# Side-chain choices at a nanobody interface with a Lar family protein

An arginine near the amino terminus stands out in the site addressed here, on a bacterial restriction alleviation protein of the Lar family. Its long, positively charged side chain shares the surface with several phenylalanines and a cluster of glutamates.

The target sequence is: MKRELLWYKICPFCNQGRLFIFKNLDANKLYLHCEECERGYYDPSQISVENSFLTLQEDFEAVAATSADIKEYGWGELEINA

The starting nanobody is: DVQLVESGGGLVQPGGSLRLSCVASGFTFDYKTMGWVRQAPGKGLEWVSEIFLRKAILYADSVKGRFAISRDNAKNTLYLQMNRLKPEDTAVYYCARGEGTDDEYDYAGQGTQVTVSS

A model of the two together, with the target as the first chain:
């Protein structure tokens, strides 16, 4: 099984965690997921505490996004890290 | 030193349940992808389930809907709740640690035996 652990920026809430790109399977949307505090951010152009949500307090299934997801959902122009 | 210690296996009748535990030490548990693999007698390793952080969870088709992976980061412990067990689930179950974009686990424990039989 191949894992793609793709991330974008550092979480503005905790200032420590990488924001991994996840796919919300229920909403069929990508979001950024902090590896430290697990806060989420749906809009990669507006990563702020005010635009965050608590992923563990919402009832949805998610997986780490793949390179194919990045292209499909229109995130391909971001400077994504691996 | 990295250590993974599995427990909770045993003998159970078909339809029964078991909860496996894996206590981790020697690394920062919270950030690691963790998984379960199993090996039936005379067979190769079979991937069962994987969890990244607490939200990204995957299952093999053969166990989906019956098994539930979870983690308690405060206790450095990975869990596998196994419900509606079948004789085909008989195997040694190994807790495993993954890293990065590799498709391999870099550490595994000694395993815990699960036997599903009448």

All structures here are computer models, and all binding effects are predicted from them, not measured. Numbering runs sequentially along each chain, and residues belong to the nanobody unless assigned to the target. Each round modifies the baseline, the best design so far, and is compared with it.

## The starting contacts and their neighbours

Round 1 changes aspartate 102 to tryptophan and glutamate 104 to aspartate, and the variant underperforms in silico. Both original residues make backbone hydrogen bonds to target Arg3. The variant cannot be placed reliably on the target, so a disturbance of that backbone is only a possible explanation.

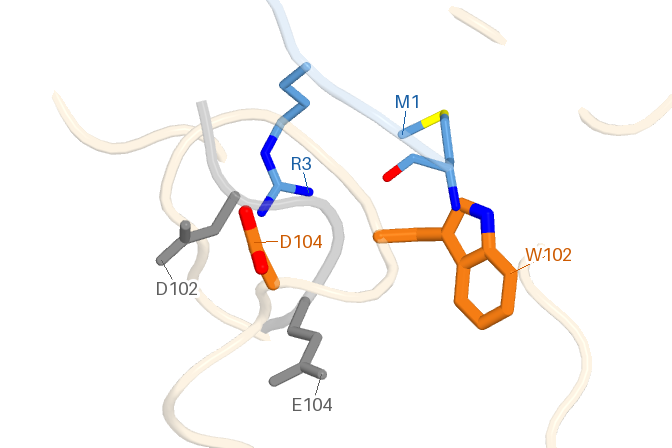
Aspartate 102 to tryptophan and glutamate 104 to aspartate, overlaid on the baseline pose, with old side chains gray, new ones orange, and target Met1 and Arg3 blue. Here and below, any dashes link polar atoms that lie close in one sampled model; the text counts only contacts that most of the models share.

Round 2, lysine 55 to tryptophan with glycine 100 to aspartate, brings a large predicted loss. In CDR2, Lys55 lies against target His33, Leu56 and Phe60 and hydrogen-bonds to the target backbone at Thr55, Glu58 and Phe60, while Gly100 is marginal. No dependable pose emerges, but a rigid indole probably cannot reproduce the bonds of a flexible, amine-tipped chain.

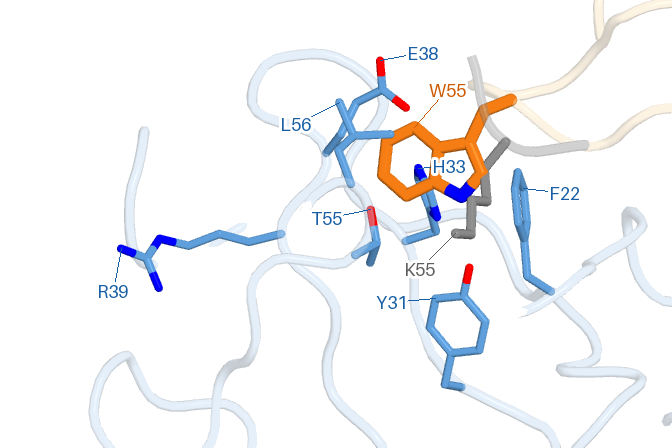
Lysine 55 to tryptophan, overlaid on the baseline pose near target His33, Thr55 and Leu56.

Round 3 combines tyrosine 31 to isoleucine, isoleucine 57 to threonine and threonine 101 to valine, and comes out far behind in the prediction. In CDR1, Tyr31 rests against target Glu35 and Glu36 and hydrogen-bonds to the latter, which an isoleucine side chain cannot do. Ile57 grazes target Ala62 and Val63, and Thr101 meets target Glu4. With the new pose uncertain, the cause remains open.

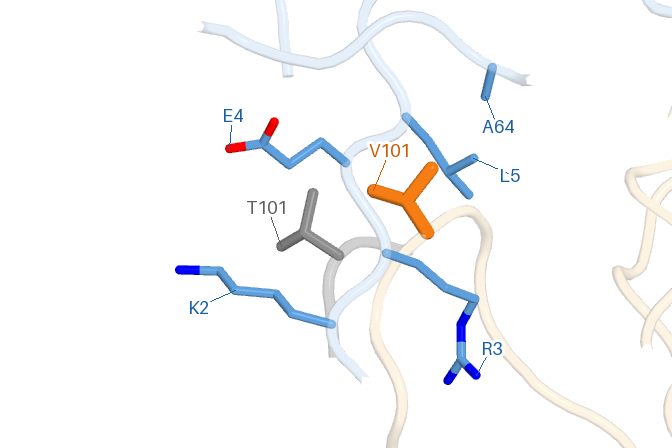
Threonine 101 to valine, overlaid on the baseline pose near target Arg3, Glu4 and Leu5.

Round 4 pairs methionine 34 to glutamate with threonine 101 to valine, for a large predicted gain, and both enter the baseline. The nanobody shifts, and position 101 leaves target Glu4 for target Arg18 and Phe20, where valine's methyl groups plausibly suit the aromatic ring. Lys32 gains a hydrogen bond to the backbone of target Glu35, Leu53 reaches target His33, and Trp47 replaces Thr33 against target Arg3. Tyr31 lets go of target Glu36.

Position 34 makes no consistent target contact before or after. It normally faces the nanobody core, so any effect is probably indirect, and neither replacement can take sole credit.

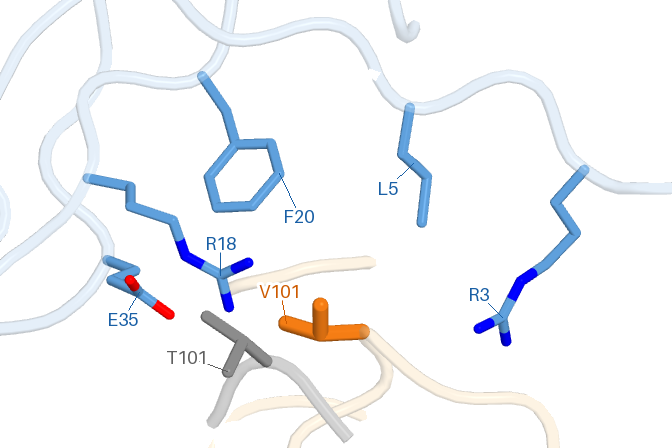
Threonine 101 to valine near target Arg18 and Phe20, with the previous nanobody overlaid on the new pose.

## CDR2 and the surrounding surface

In round 5, glutamate 50 to tryptophan and valine 101 to tyrosine give a design predicted to bind more weakly. Trp50 still touches target Arg3 but forfeits the salt bridge made by Glu50. Tyr101 keeps its contacts with target Arg18 and Phe20, adding target Leu5 and a backbone hydrogen bond to target Arg3. The extra contact may not compensate for the missing charge pair.

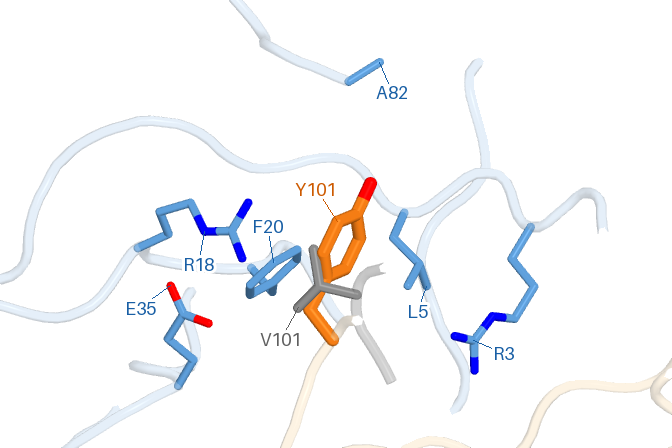
Valine 101 to tyrosine among target Arg3, Leu5, Arg18 and Phe20.

Round 6 introduces leucine 53 to threonine, arginine 54 to methionine and aspartate 102 to proline, and greatly underperforms in silico. In the baseline, Leu53 nestles among target Phe20, Phe22, His33 and Glu35, Arg54 forms a salt bridge with target Glu38, and the Asp102 backbone bonds to target Arg3. The variant has no trustworthy pose, but each replacement could hurt: threonine offers less nonpolar surface, methionine lacks charge, and proline constrains the backbone.

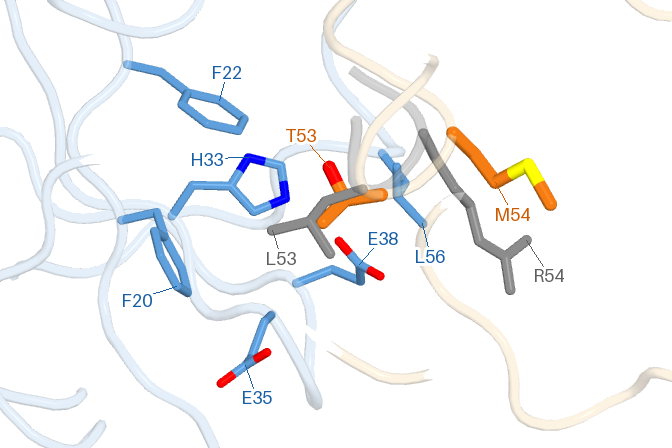
Leucine 53 to threonine and arginine 54 to methionine beside target Phe20, Phe22, His33 and Glu38.

Alanine 56 to proline, isoleucine 57 to leucine and leucine 58 to phenylalanine produce a predicted loss in round 7. Pro56 loses alanine's snug contact with target Phe22 and Val63. Leu57 reaches target Arg3 and Ala64 but gives up a main-chain hydrogen bond with target Ala62, and Phe58 loses leucine's hold on target Leu5 and Ala64. This stretch of CDR2 seems to fit the target strand less well.

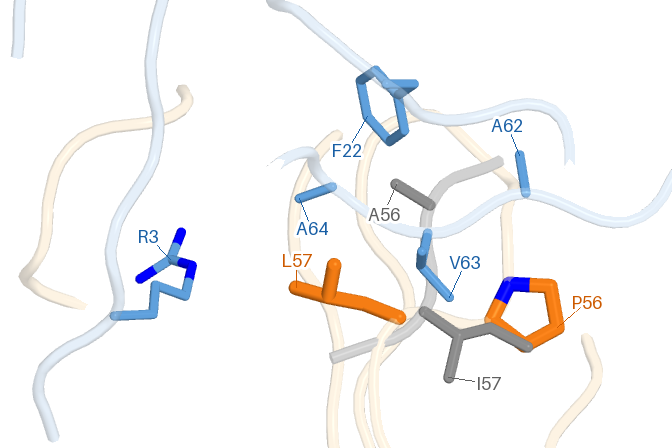
Alanine 56 to proline and isoleucine 57 to leucine along target Ala62, Val63 and Ala64.

Round 8 changes threonine 33 to isoleucine, isoleucine 57 to threonine and glycine 100 to serine; the design outperforms the baseline in silico and replaces it. Ile33 in CDR1 leans on target Arg3, which threonine no longer reaches consistently, perhaps by covering the arginine's hydrocarbon stem. Thr57 preserves the main-chain bond with target Ala62, and Ser100 makes no lasting contact. Salt bridges also form from Lys32 to target Glu36 and from Asp102 to target Arg18, although Asp102 releases target Arg3. The benefit may therefore be spread across the interface.

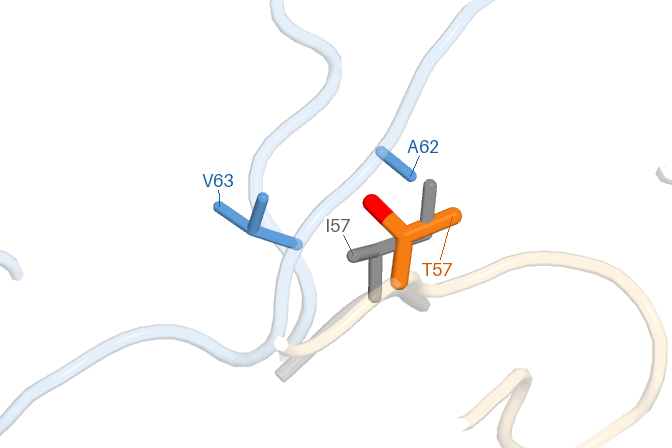
Isoleucine 57 to threonine beside target Ala62 and Val63.

Round 9, isoleucine 33 to tyrosine with threonine 57 to isoleucine, comes out behind in the prediction. Tyr33 only brushes target Arg3, and Asp103 loses its backbone hydrogen bond to that arginine. Position 57 bonds to the main chain of target Ala62 with either side chain, which makes position 33 the likelier cause.

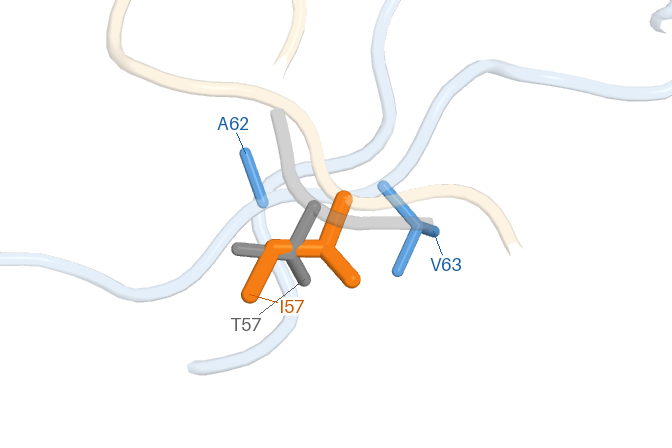
Threonine 57 to isoleucine beside target Ala62 and Val63.

## Around the target's phenylalanine pair

With lysine 32 to asparagine and leucine 53 to tyrosine, the round 10 design is predicted to bind much more weakly. The shorter, neutral Asn32 loses the salt bridge to target Glu36. Tyr53 keeps leucine's neighbours and adds a hydrogen bond to target Glu35, yet Val101 parts from target Phe20. Lost charge pairing and crowding by the larger ring are both plausible causes.

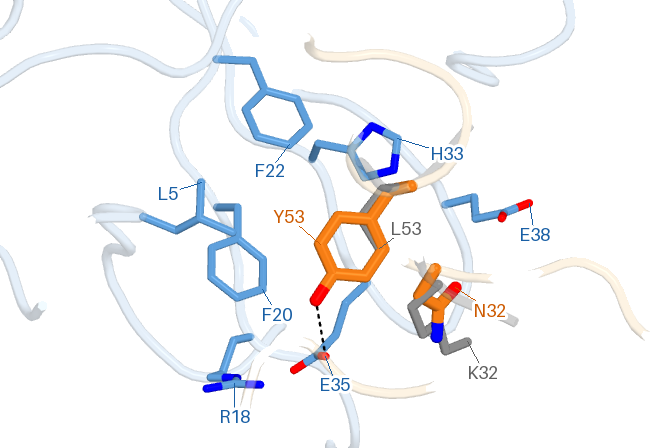
Leucine 53 to tyrosine and lysine 32 to asparagine near target Phe20, Phe22, His33 and Glu35.

Round 11 takes valine 101 to threonine and aspartate 103 to serine, with a predicted loss. Threonine is close to valine in shape, but it exchanges the contact with target Phe20 for hydrogen bonds to target Arg18 and Glu35. Both positions also lose their backbone bonds to target Arg3. New polar bonds must compete with water and may be worth less than what they displace.

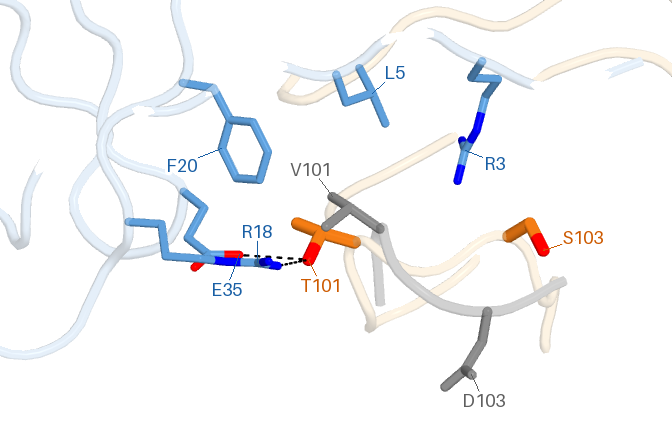
Valine 101 to threonine and aspartate 103 to serine near target Arg3, Arg18, Phe20 and Glu35.

Round 12, phenylalanine 52 to valine with leucine 58 to phenylalanine, comes out ahead in the prediction and becomes the baseline. Val52 largely withdraws from target Leu5, Phe20 and Phe22, while Phe58 settles against target Leu5 and Ala64, where the preceding leucine has no stable contact. Lys55 gains contact with target Phe22 and Thr55. Since Phe58 finds no partner in round 7, its fit may depend on a smaller residue at 52 or on undisturbed residues at 56 and 57.

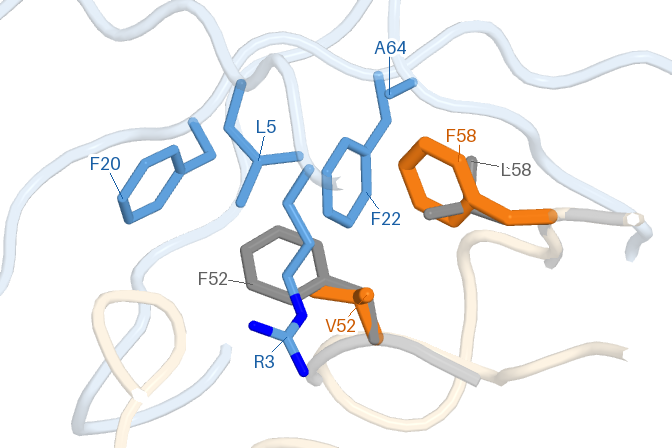
Phenylalanine 52 to valine and leucine 58 to phenylalanine around target Leu5, Phe20, Phe22 and Ala64.

## Around the target's arginines

Round 13 changes isoleucine 33 to threonine, glutamate 34 to methionine and arginine 54 to tyrosine, and the predicted loss is large. It removes the isoleucine that meets target Arg3 and the charge that pairs with target Glu38. Without a reliable pose, these effects cannot be separated from that of restoring Met34.

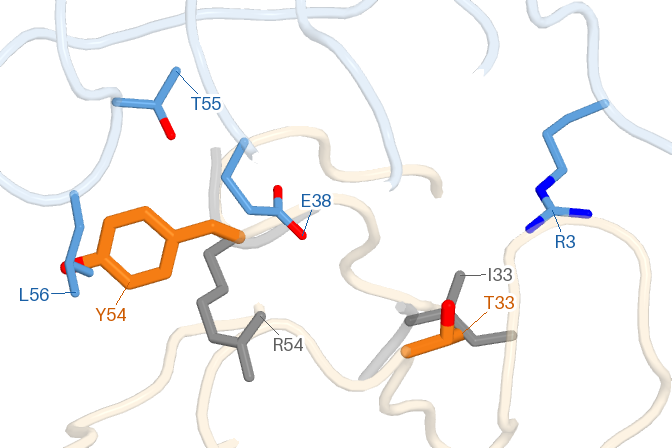
Arginine 54 to tyrosine and isoleucine 33 to threonine with target Arg3, Glu38 and Leu56.

In round 14, isoleucine 33 to tyrosine with aspartate 103 to glutamate underperforms by a wide margin in silico. Tyr33 still lies against target Arg3, and Glu103 keeps the backbone bond to it, so the local contacts do not explain the result. Farther away, Lys55 loses contact with target Phe22 and Thr55, suggesting an altered fit.

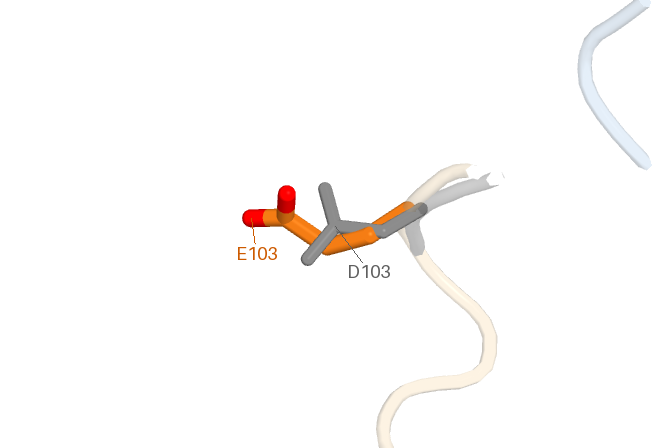
Aspartate 103 to glutamate, with no target residue near enough to be shown.

Round 15 couples isoleucine 33 to phenylalanine with aspartate 102 to asparagine and falls far behind in the prediction. Phe33 scarcely reaches target Arg3, and neutral Asn102 reduces the salt bridge with target Arg18 to a hydrogen bond. A looser hold on both arginines is a reasonable explanation.

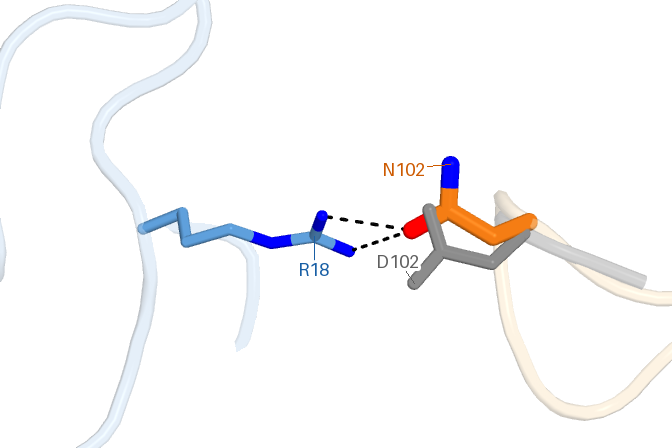
Aspartate 102 to asparagine beside target Arg18.

Glutamate 50 to arginine and threonine 57 to alanine, in round 16, are predicted to weaken binding greatly. Reversing the charge removes the salt bridge to target Arg3 and puts Arg50 near target Lys2, where repulsion is expected. Ile33 and the backbones of Val101 and Asp103 also lose their interactions with that target arginine. Meanwhile, Ala57 retains neither of threonine's hydrogen bonds to target Ala62.

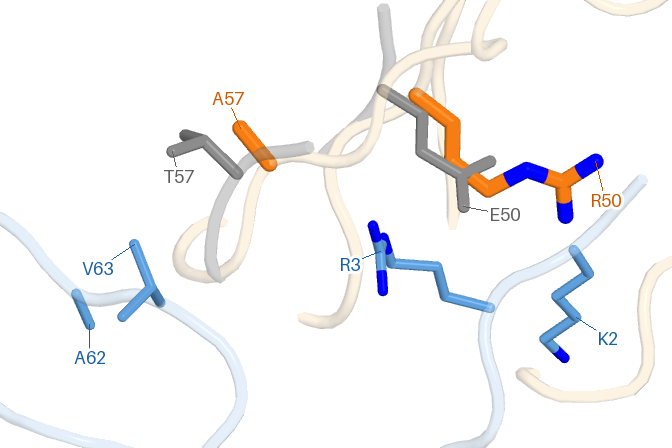
Glutamate 50 to arginine and threonine 57 to alanine with target Lys2, Arg3 and Ala62.

Round 17 brings together isoleucine 33 to tyrosine, valine 52 to threonine and aspartate 103 to glutamine, for a large predicted loss. In the baseline, Ile33 and Asp103 engage target Arg3, while Val52 skims target Arg3, Leu5 and Phe22. Added bulk and polarity here may be unwelcome, but the variant's placement is too uncertain to tell.

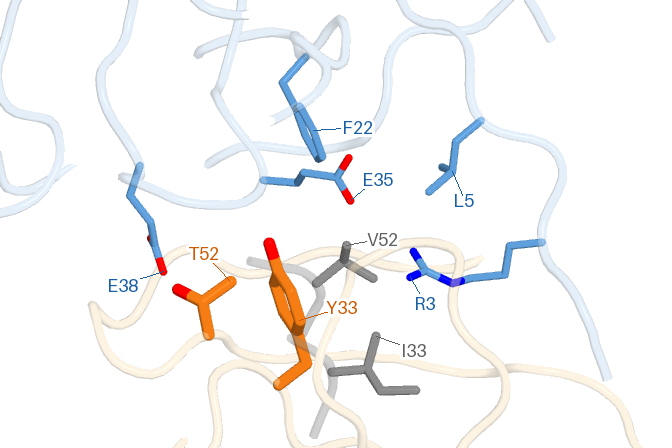
Isoleucine 33 to tyrosine and valine 52 to threonine near target Arg3, Leu5 and Phe22.

## The CDR2 turn against the target strands

Round 18, isoleucine 33 to tryptophan with alanine 56 to tyrosine, strongly underperforms in silico. Trp33 maintains contact with target Arg3. Tyr56 stays against target Phe22 and hydrogen-bonds to the target's Tyr31 and His33, but Lys55 moves from target Phe22, His33 and Thr55 to target Leu56. The tyrosine may be gaining its contacts at the lysine's expense.

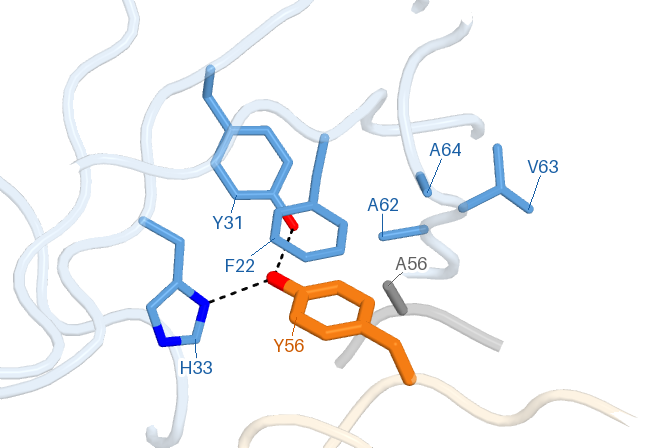
Alanine 56 to tyrosine among target Phe22, Tyr31, His33 and Ala62.

Round 19 changes arginine 54 to glycine and alanine 56 to valine, and the design is predicted to bind more weakly. Gly54 cannot form the salt bridge to target Glu38. Val56 extends alanine's contacts to target Ala62 and Ala64, but Thr57 loses its main-chain bond with the former, and Lys55 loosens against target Phe22 and Thr55. The branched side chain may hold CDR2 away from the strand.

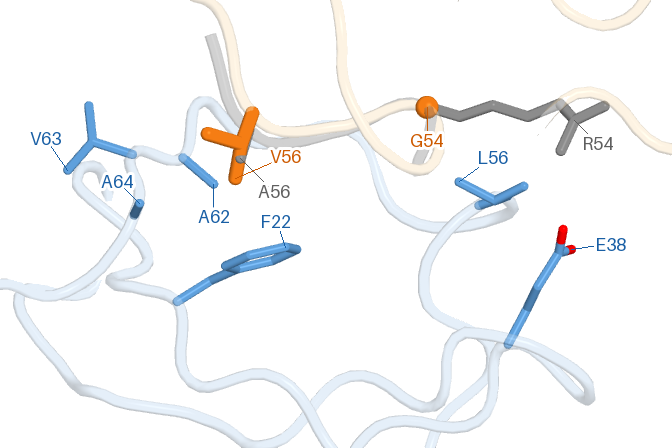
Alanine 56 to valine and arginine 54 to glycine near target Phe22, Glu38, Ala62 and Val63.

## The assembled interface

The best design overall is that of round 12, which is predicted to bind far more tightly than the start. It carries Glu34 and Val101 from round 4, Ile33, Thr57 and Ser100 from round 8, and Val52 and Phe58 from round 12.

Its sequence is: DVQLVESGGGLVQPGGSLRLSCVASGFTFDYKIEGWVRQAPGKGLEWVSEIVLRKATFYADSVKGRFAISRDNAKNTLYLQMNRLKPEDTAVYYCARGESVDDEYDYAGQGTQVTVSS

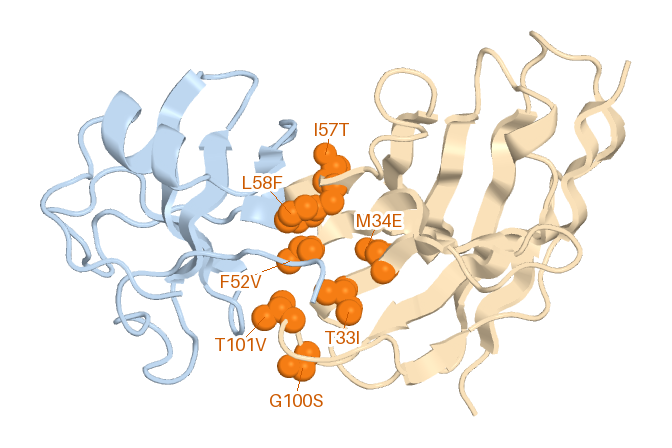
The final complex, with the target pale blue, the nanobody pale orange and side chains that differ from the start as orange spheres.

Because every round combines replacements, preferences at single positions are inferences. The predictions favor complementary charges: acidic Glu50 and Asp102 facing target Arg3 and Arg18, and basic Lys32 and Arg54 facing target Glu36 and Glu38. Target Arg3 is further held by aliphatic Ile33 and the backbones of Val101 and Asp103. One mismatch remains untested, with Asp30 close to target Glu38.

On the nonpolar surface, the predictions favor medium-sized aliphatic side chains, Leu53 and Val101, against target Phe22 and Phe20. They also favor Phe58 against target Leu5 and Ala64 when it is accompanied by Val52. Along CDR2, they prefer a lysine at 55 that reaches the target backbone, a small residue at 56, and a threonine at 57 bonded to target Ala62.

The models argue against aromatic residues at 33, added bulk at 55 or 56, and removing or reversing the paired charges. They also disfavor new hydrogen bonds or broader contacts that come at the cost of the interactions already in place.